Biochemist: The target is a DUF4422 domain-containing protein from Betaproteobacteria, possibly just one domain of it, with this sequence: MLAYLSHEAQYERLLQLLTLADVVIPARFVSEQSVEAKYVHHHPAHTWIAFEQAIRRHHPSIAPYLPLFALSNRQTVYNMFVMPWAIFDAYCHDLFAVIDDAFAQCARGYGNYNDRYPGFLAERFLGLWLHAKGLKVIEVPMLMLTDEAGFS

The starting design is a 94-residue minibinder: HERPRLVRVRIRVYPPDPDGRVPVTVLLAFRRGDERLVVNLEAMVRAPPRLSARPAIEIAQSLFQSLFGGGDDEDARRDLRESLEEAAPEVEYD

How does it sit?

Structural biologist: The structures and outcomes here are all computed predictions, with no experimental check. The binder's third strand pairs with the target's backbone around Phe81, Met83 and Trp85. Its second strand reaches target Tyr11, Leu15 and Phe88, while Phe64, Leu67 and Phe68 in its first helix meet target Gln10, Leu14, Val82 and Val140.

Biochemist: The first candidate makes four binder edits: R32L, E35D, V38A and A43R. On strand 2, Arg32 touches target Leu15 and salt-bridges to Glu12. On strand 3, Glu35 grazes Leu15, Val38 pairs with Met83 and contacts Trp85 and Phe88, and Ala43 has no steady partner. Is this a predicted upgrade?

Structural biologist: Yes, and it becomes the running best. The binder repositions: Leu32 keeps Leu15, Asp35 sits free, Ala38 retains valine's contacts, and Arg43 salt-bridges to target Glu148. No single edit can take the credit.

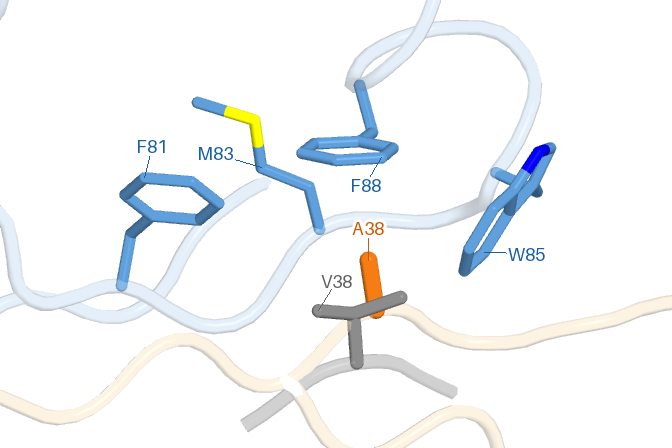
V38A beside target Phe81, Met83, Trp85 and Phe88, with the old side chain gray, the new one orange and target residues blue. Here and below, any dashes link polar atoms that lie close in one sampled model; some don't hold up in repeat predictions, and the text doesn't count them.

Biochemist: Next come L27T and D75G. Leu27, on strand 2, rests against target Phe88; Asp75, in helix 2, has no lasting contact. Is this predicted to be the better binder?

Structural biologist: No, far worse. The binder moves, and Thr27 loses Phe88. Threonine may be too short and polar for that ring, though glycine could also weaken the helix.

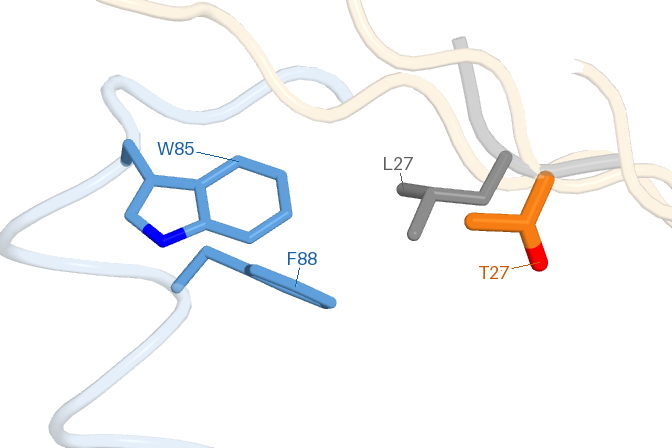
L27T near target Trp85 and Phe88.

Biochemist: Ala29, on strand 2, touches target Trp85. After A29F, is the binder expected to attach better?

Structural biologist: No, much less well. Phe29 reaches both Trp85 and Phe88, but the binder shifts, and its Pro4 loses target Leu15 while its Leu41 loses Met80. The ring seems hard to accommodate in this design.

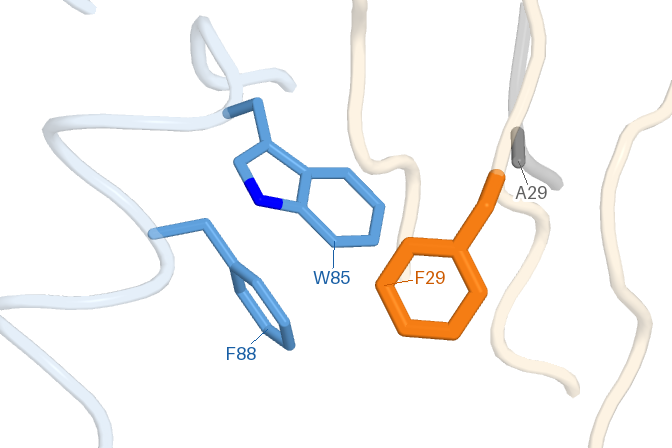
A29F with target Trp85 and Phe88.

Biochemist: Take P4V with L67F. Pro4, in the N-terminal loop, contacts target Tyr11 and Leu15; Leu67, in helix 1, contacts Met142 and makes a backbone hydrogen bond to Arg13. Is the pair a modelled upgrade?

Structural biologist: No, a downgrade. Val4 holds only Tyr11, Phe67 meets Met80 and Met142, and binder Arg43 loses its salt bridge as the pose changes. The bulkier ring may be responsible, but the edits come together.

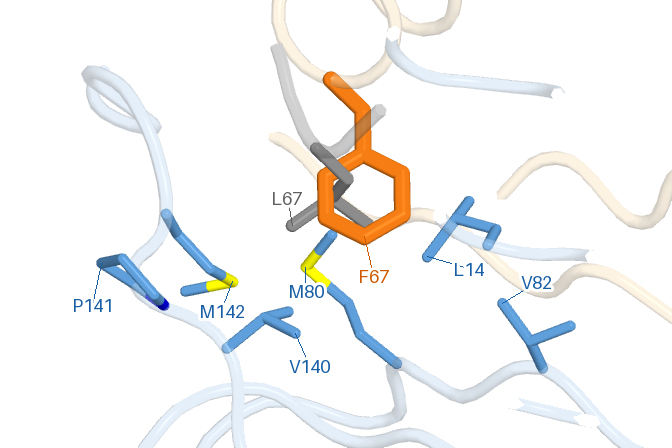
L67F among target Leu14, Met80, Val82, Val140 and Met142.

Biochemist: Now P23L joins A29F, both on strand 2. Pro23 lies against target Arg116, and Ala29 against Trp85. Is this variant predicted to bind better?

Structural biologist: Yes, and both edits enter the running best. Phe29 again meets Trp85 and Phe88, this time without displacing the binder, while Leu23 has no steady partner. Since A29F alone fares badly, P23L makes the difference in this pairing, perhaps by relaxing the strand.

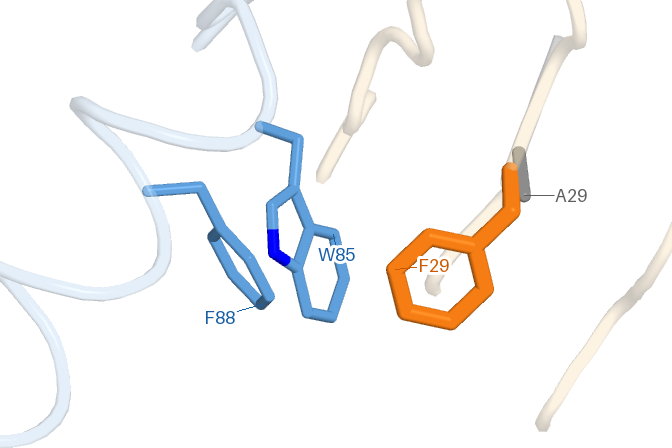
A29F against target Trp85 and Phe88.

Biochemist: L32R restores arginine where Leu32 covers target Leu15. Should the binder attach better in the model?

Structural biologist: No, less well. Arg32 regains the Glu12 salt bridge and touches Tyr11, but the binder slides and both its residue 32 and Pro4 leave Leu15. Burying that leucine is probably worth more than an exposed charge pair.

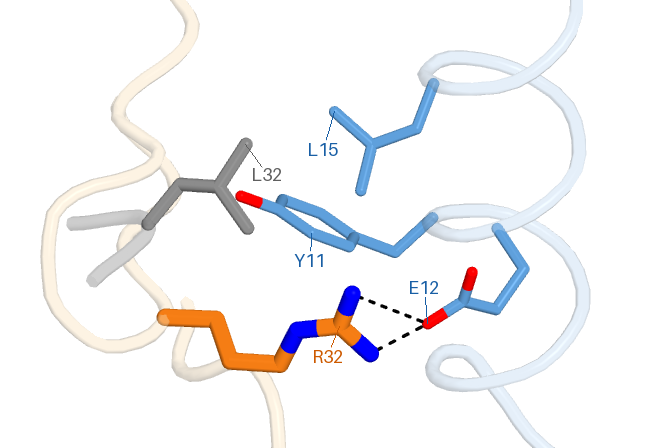
L32R near target Tyr11, Glu12 and Leu15.

Biochemist: Suppose L32R, at that Leu15 contact, comes with F30L, where strand 2 meets target Tyr11. Is that a computed upgrade?

Structural biologist: No, a large downgrade. The pose shifts, with Arg32 pairing with Glu12 and Leu30 still touching Tyr11. The drop exceeds that for L32R alone, suggesting that Tyr11 prefers an aromatic partner here.

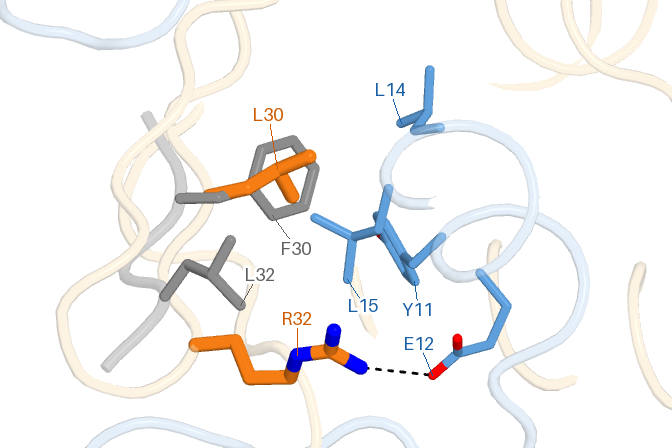
L32R and F30L beside target Tyr11, Glu12, Leu14 and Leu15.

Biochemist: Consider D17L, E42R, R43L and L80E. On strand 3, Glu42 contacts target Tyr78 and Met80 and hydrogen-bonds to the Asn79 backbone, close to the like-charged Glu123. Arg43 now only brushes Leu145 and Thr146, loop residue Asp17 brushes Arg116, and Leu80 in helix 2 brushes Tyr11. Is this the better predicted binder?

Structural biologist: No, far worse. No reliable placement emerges, so contacts cannot explain it. Removing a possible charge repulsion is not enough in this combination.

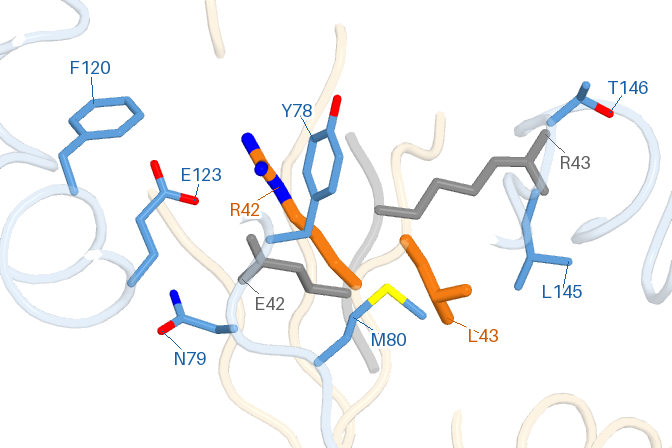
E42R and R43L near target Tyr78, Asn79, Met80, Glu123, Leu145 and Thr146.

Biochemist: In R3K with S66G, loop residue Arg3 skims target His7, Glu8 and Tyr11, and Ser66 in helix 1 skims Pro141, Met142, Leu143 and Leu145. Does predicted attachment improve?

Structural biologist: No, it is about as before, and neither edit is kept. Lys3 settles against Tyr11, and Gly66 remains peripheral. These marginal contacts appear to matter little.

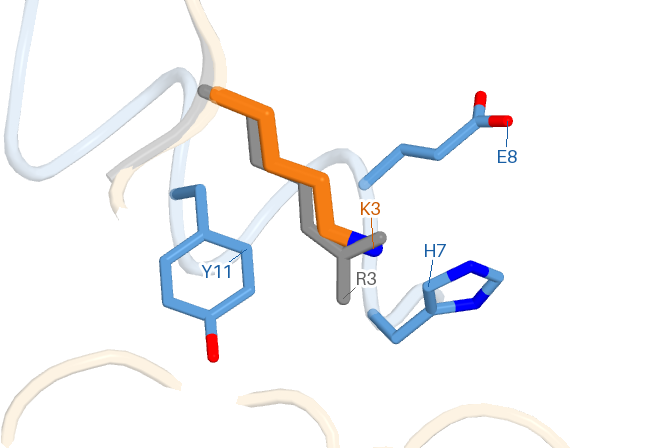
R3K beside target His7, Glu8 and Tyr11.

Biochemist: What about E2F, D17N, D73E and L80I? Loop residues Glu2, Asp17 and Asp73 lightly touch target Leu15, Arg116 and Ser6, respectively, and Leu80 grazes Tyr11. Is the set a predicted upgrade?

Structural biologist: No, a steep downgrade. Asn17 hydrogen-bonds to Arg116, Glu73 touches Tyr4 and bonds to the Leu5 backbone, Ile80 grazes Gln10, and Phe2 finds no partner. These contacts don't account for the drop.

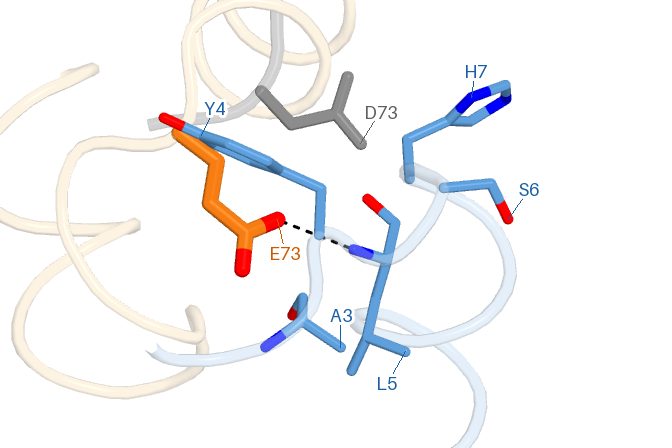
D73E near target Tyr4, Leu5 and Ser6.

Biochemist: Another candidate carries P4I, A38V, F64A and D79L. Pro4 contacts target Tyr11 and Leu15, Ala38 meets Met83 and Phe88, Phe64 leans on Tyr11, and Asp79 in helix 2 skims His7 and Tyr11. Is it modelled as the better binder?

Structural biologist: No, much worse. The binder shifts. Val38 adds Trp85, but Ile4 keeps only Tyr11, and Ala64 and Leu79 lose touch. Removing the Phe64 ring is a plausible but unisolated cause.

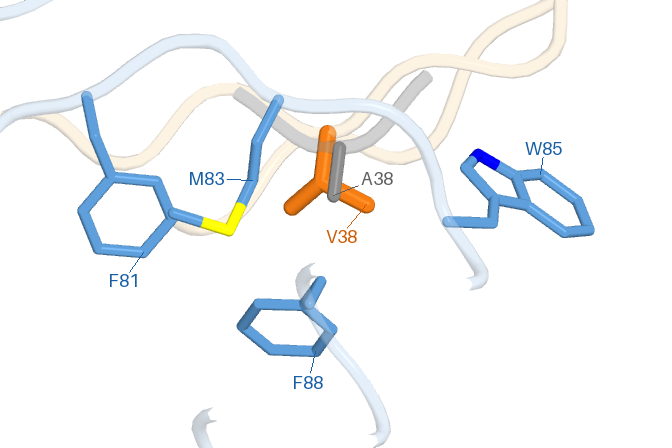
A38V with target Phe81, Met83, Trp85 and Phe88.

Biochemist: Then E2P, P4V, L27T and S66D. Glu2 grazes target Leu15, Pro4 contacts it and Tyr11, Leu27 meets Phe88, and Ser66 skims the stretch around Met142. Is the binder expected to hold on better?

Structural biologist: No, far less well. In the altered pose Asp66 touches Leu145, but Pro2 and Val4 miss Leu15, and Thr27 scarcely reaches Phe88. Both L27T candidates weaken that contact and fall sharply, which casts suspicion on threonine.

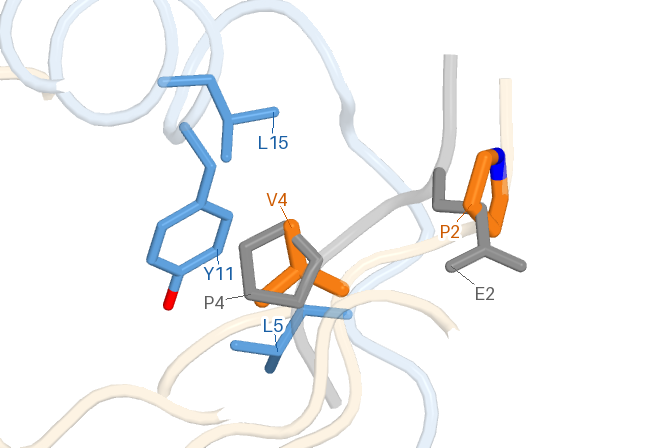
P4V and E2P near target Leu5, Tyr11 and Leu15.

Biochemist: With R3N, P4Y, D17Y and F64H, Pro4 and Phe64 start against target Tyr11, Arg3 at its fringe, and Asp17 at the edge of Arg116. Is this an upgrade in the predictions?

Structural biologist: No, a major downgrade, without a trustworthy pose. Changing several neighbours of Tyr11 together may disrupt that patch, but there are no contacts to confirm it.

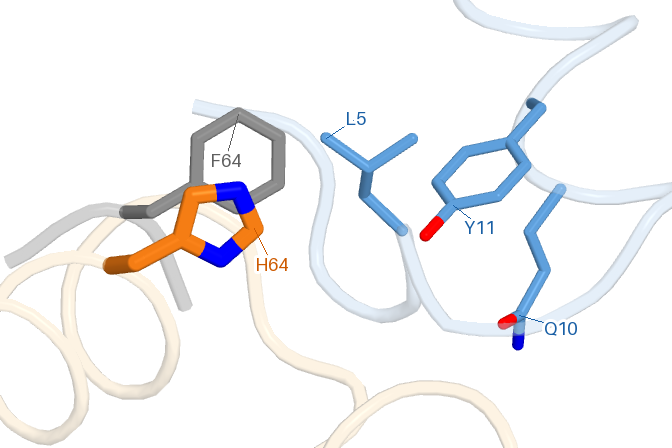
F64H near target Leu5, Gln10 and Tyr11.

Biochemist: Now L41A, R43Y, Q65L and D73L. Leu41, on strand 3, contacts target Met80, Arg43 brushes Leu145 and Thr146, Gln65 in helix 1 is free, and Asp73 grazes Ser6. Is this variant predicted to be better?

Structural biologist: No, far worse, and its placement is too uncertain to interpret. Alanine might leave a gap beside Met80, though any of the edits could contribute.

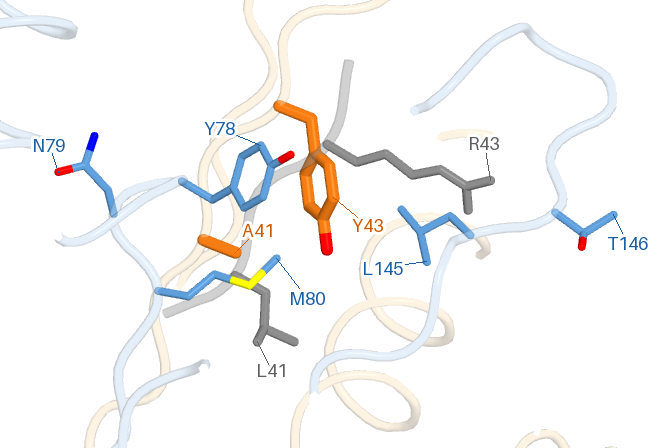
R43Y and L41A near target Tyr78, Asn79, Met80, Leu145 and Thr146.

Biochemist: Take P4V alone, where Pro4 meets target Tyr11 and Leu15. Does modelled attachment improve?

Structural biologist: Yes, and it joins the running best. Val4 keeps both partners, binder Ser83 hydrogen-bonds to Tyr11, and binder Leu67 and Leu80 gain target Pro26 and Gln10. Valine may let the loop settle more snugly. The earlier P4V candidates carry other edits and lose Leu15, so context evidently matters.

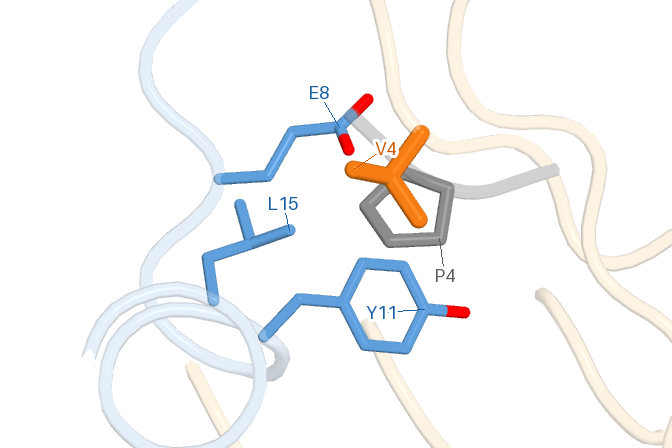
P4V beside target Glu8, Tyr11 and Leu15.

Biochemist: Asp73, in the loop before helix 2, now just grazes target Ala9. Is D73Y a predicted upgrade?

Structural biologist: No, a large downgrade. Tyr73 finds no steady partner, and binder Ser83 loses its bond to Tyr11. Aspartate may help shape the loop; every candidate replacing it fares badly, although only this one isolates the position.

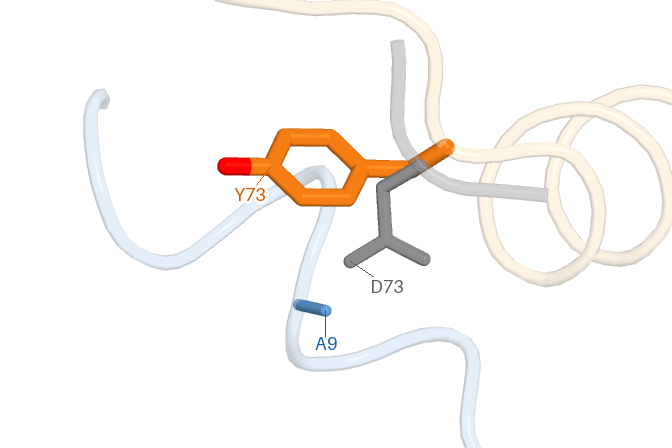
D73Y near target Ala9.

Biochemist: Leu37, on strand 3, nestles against target Leu18 and Pro84. Is L37A predicted to be the better binder?

Structural biologist: No, worse. Ala37 hardly reaches either, and binder Phe64 loses target Leu14. A methyl group is probably too small for this hydrophobic spot.

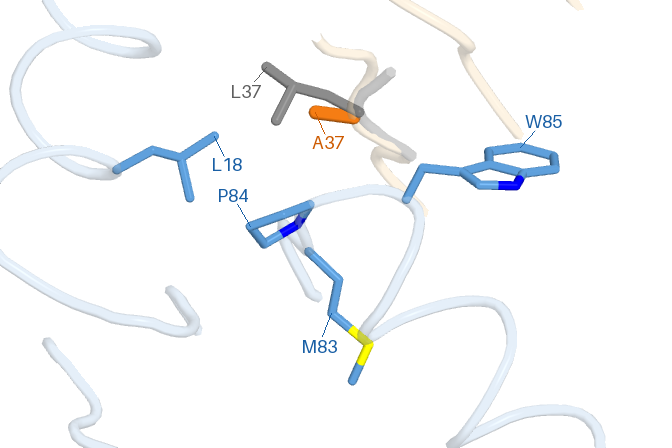
L37A among target Leu18, Met83, Pro84 and Trp85.

Biochemist: Which design is best overall?

Structural biologist: The one carrying P4V, P23L, A29F, R32L, E35D, V38A and A43R. It is predicted to bind far better than the start, with a confidently modelled interface. Its sequence is: HERVRLVRVRIRVYPPDPDGRVLVTVLLFFRLGDDRLAVNLERMVRAPPRLSARPAIEIAQSLFQSLFGGGDDEDARRDLRESLEEAAPEVEYD

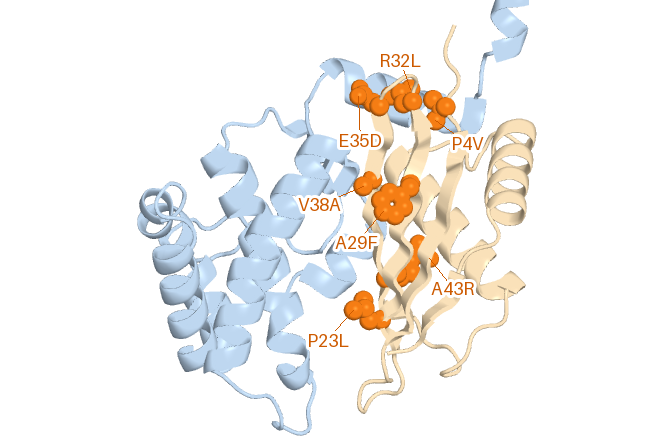
The final complex, with the target pale blue, the binder pale orange and side chains that differ from the start as orange spheres.

Biochemist: What does this target want from a binder?

Structural biologist: The predictions favor a strand, binder residues 36 to 42, paired with the target's backbone from Asn79 to Trp85 and flanked by hydrophobic side chains. Binder Leu37 fills the space by target Leu18 and Pro84, and Leu41 covers Met80. Target Trp85 and Phe88 suit binder Leu27 and Phe29, the latter only when accompanied by Leu23. Target Tyr11, Leu14 and Leu15 suit compact nonpolar side chains at binder positions 4 and 32 and aromatic rings at 30 and 64, with Leu67 and Phe68 extending the hydrophobic surface.

The predictions disfavor shrinking those anchors, trading the Leu15 contact for a salt bridge, and replacing binder Asp73 with a bulky ring. They also caution against added contacts that pull the binder away from the ones it already makes.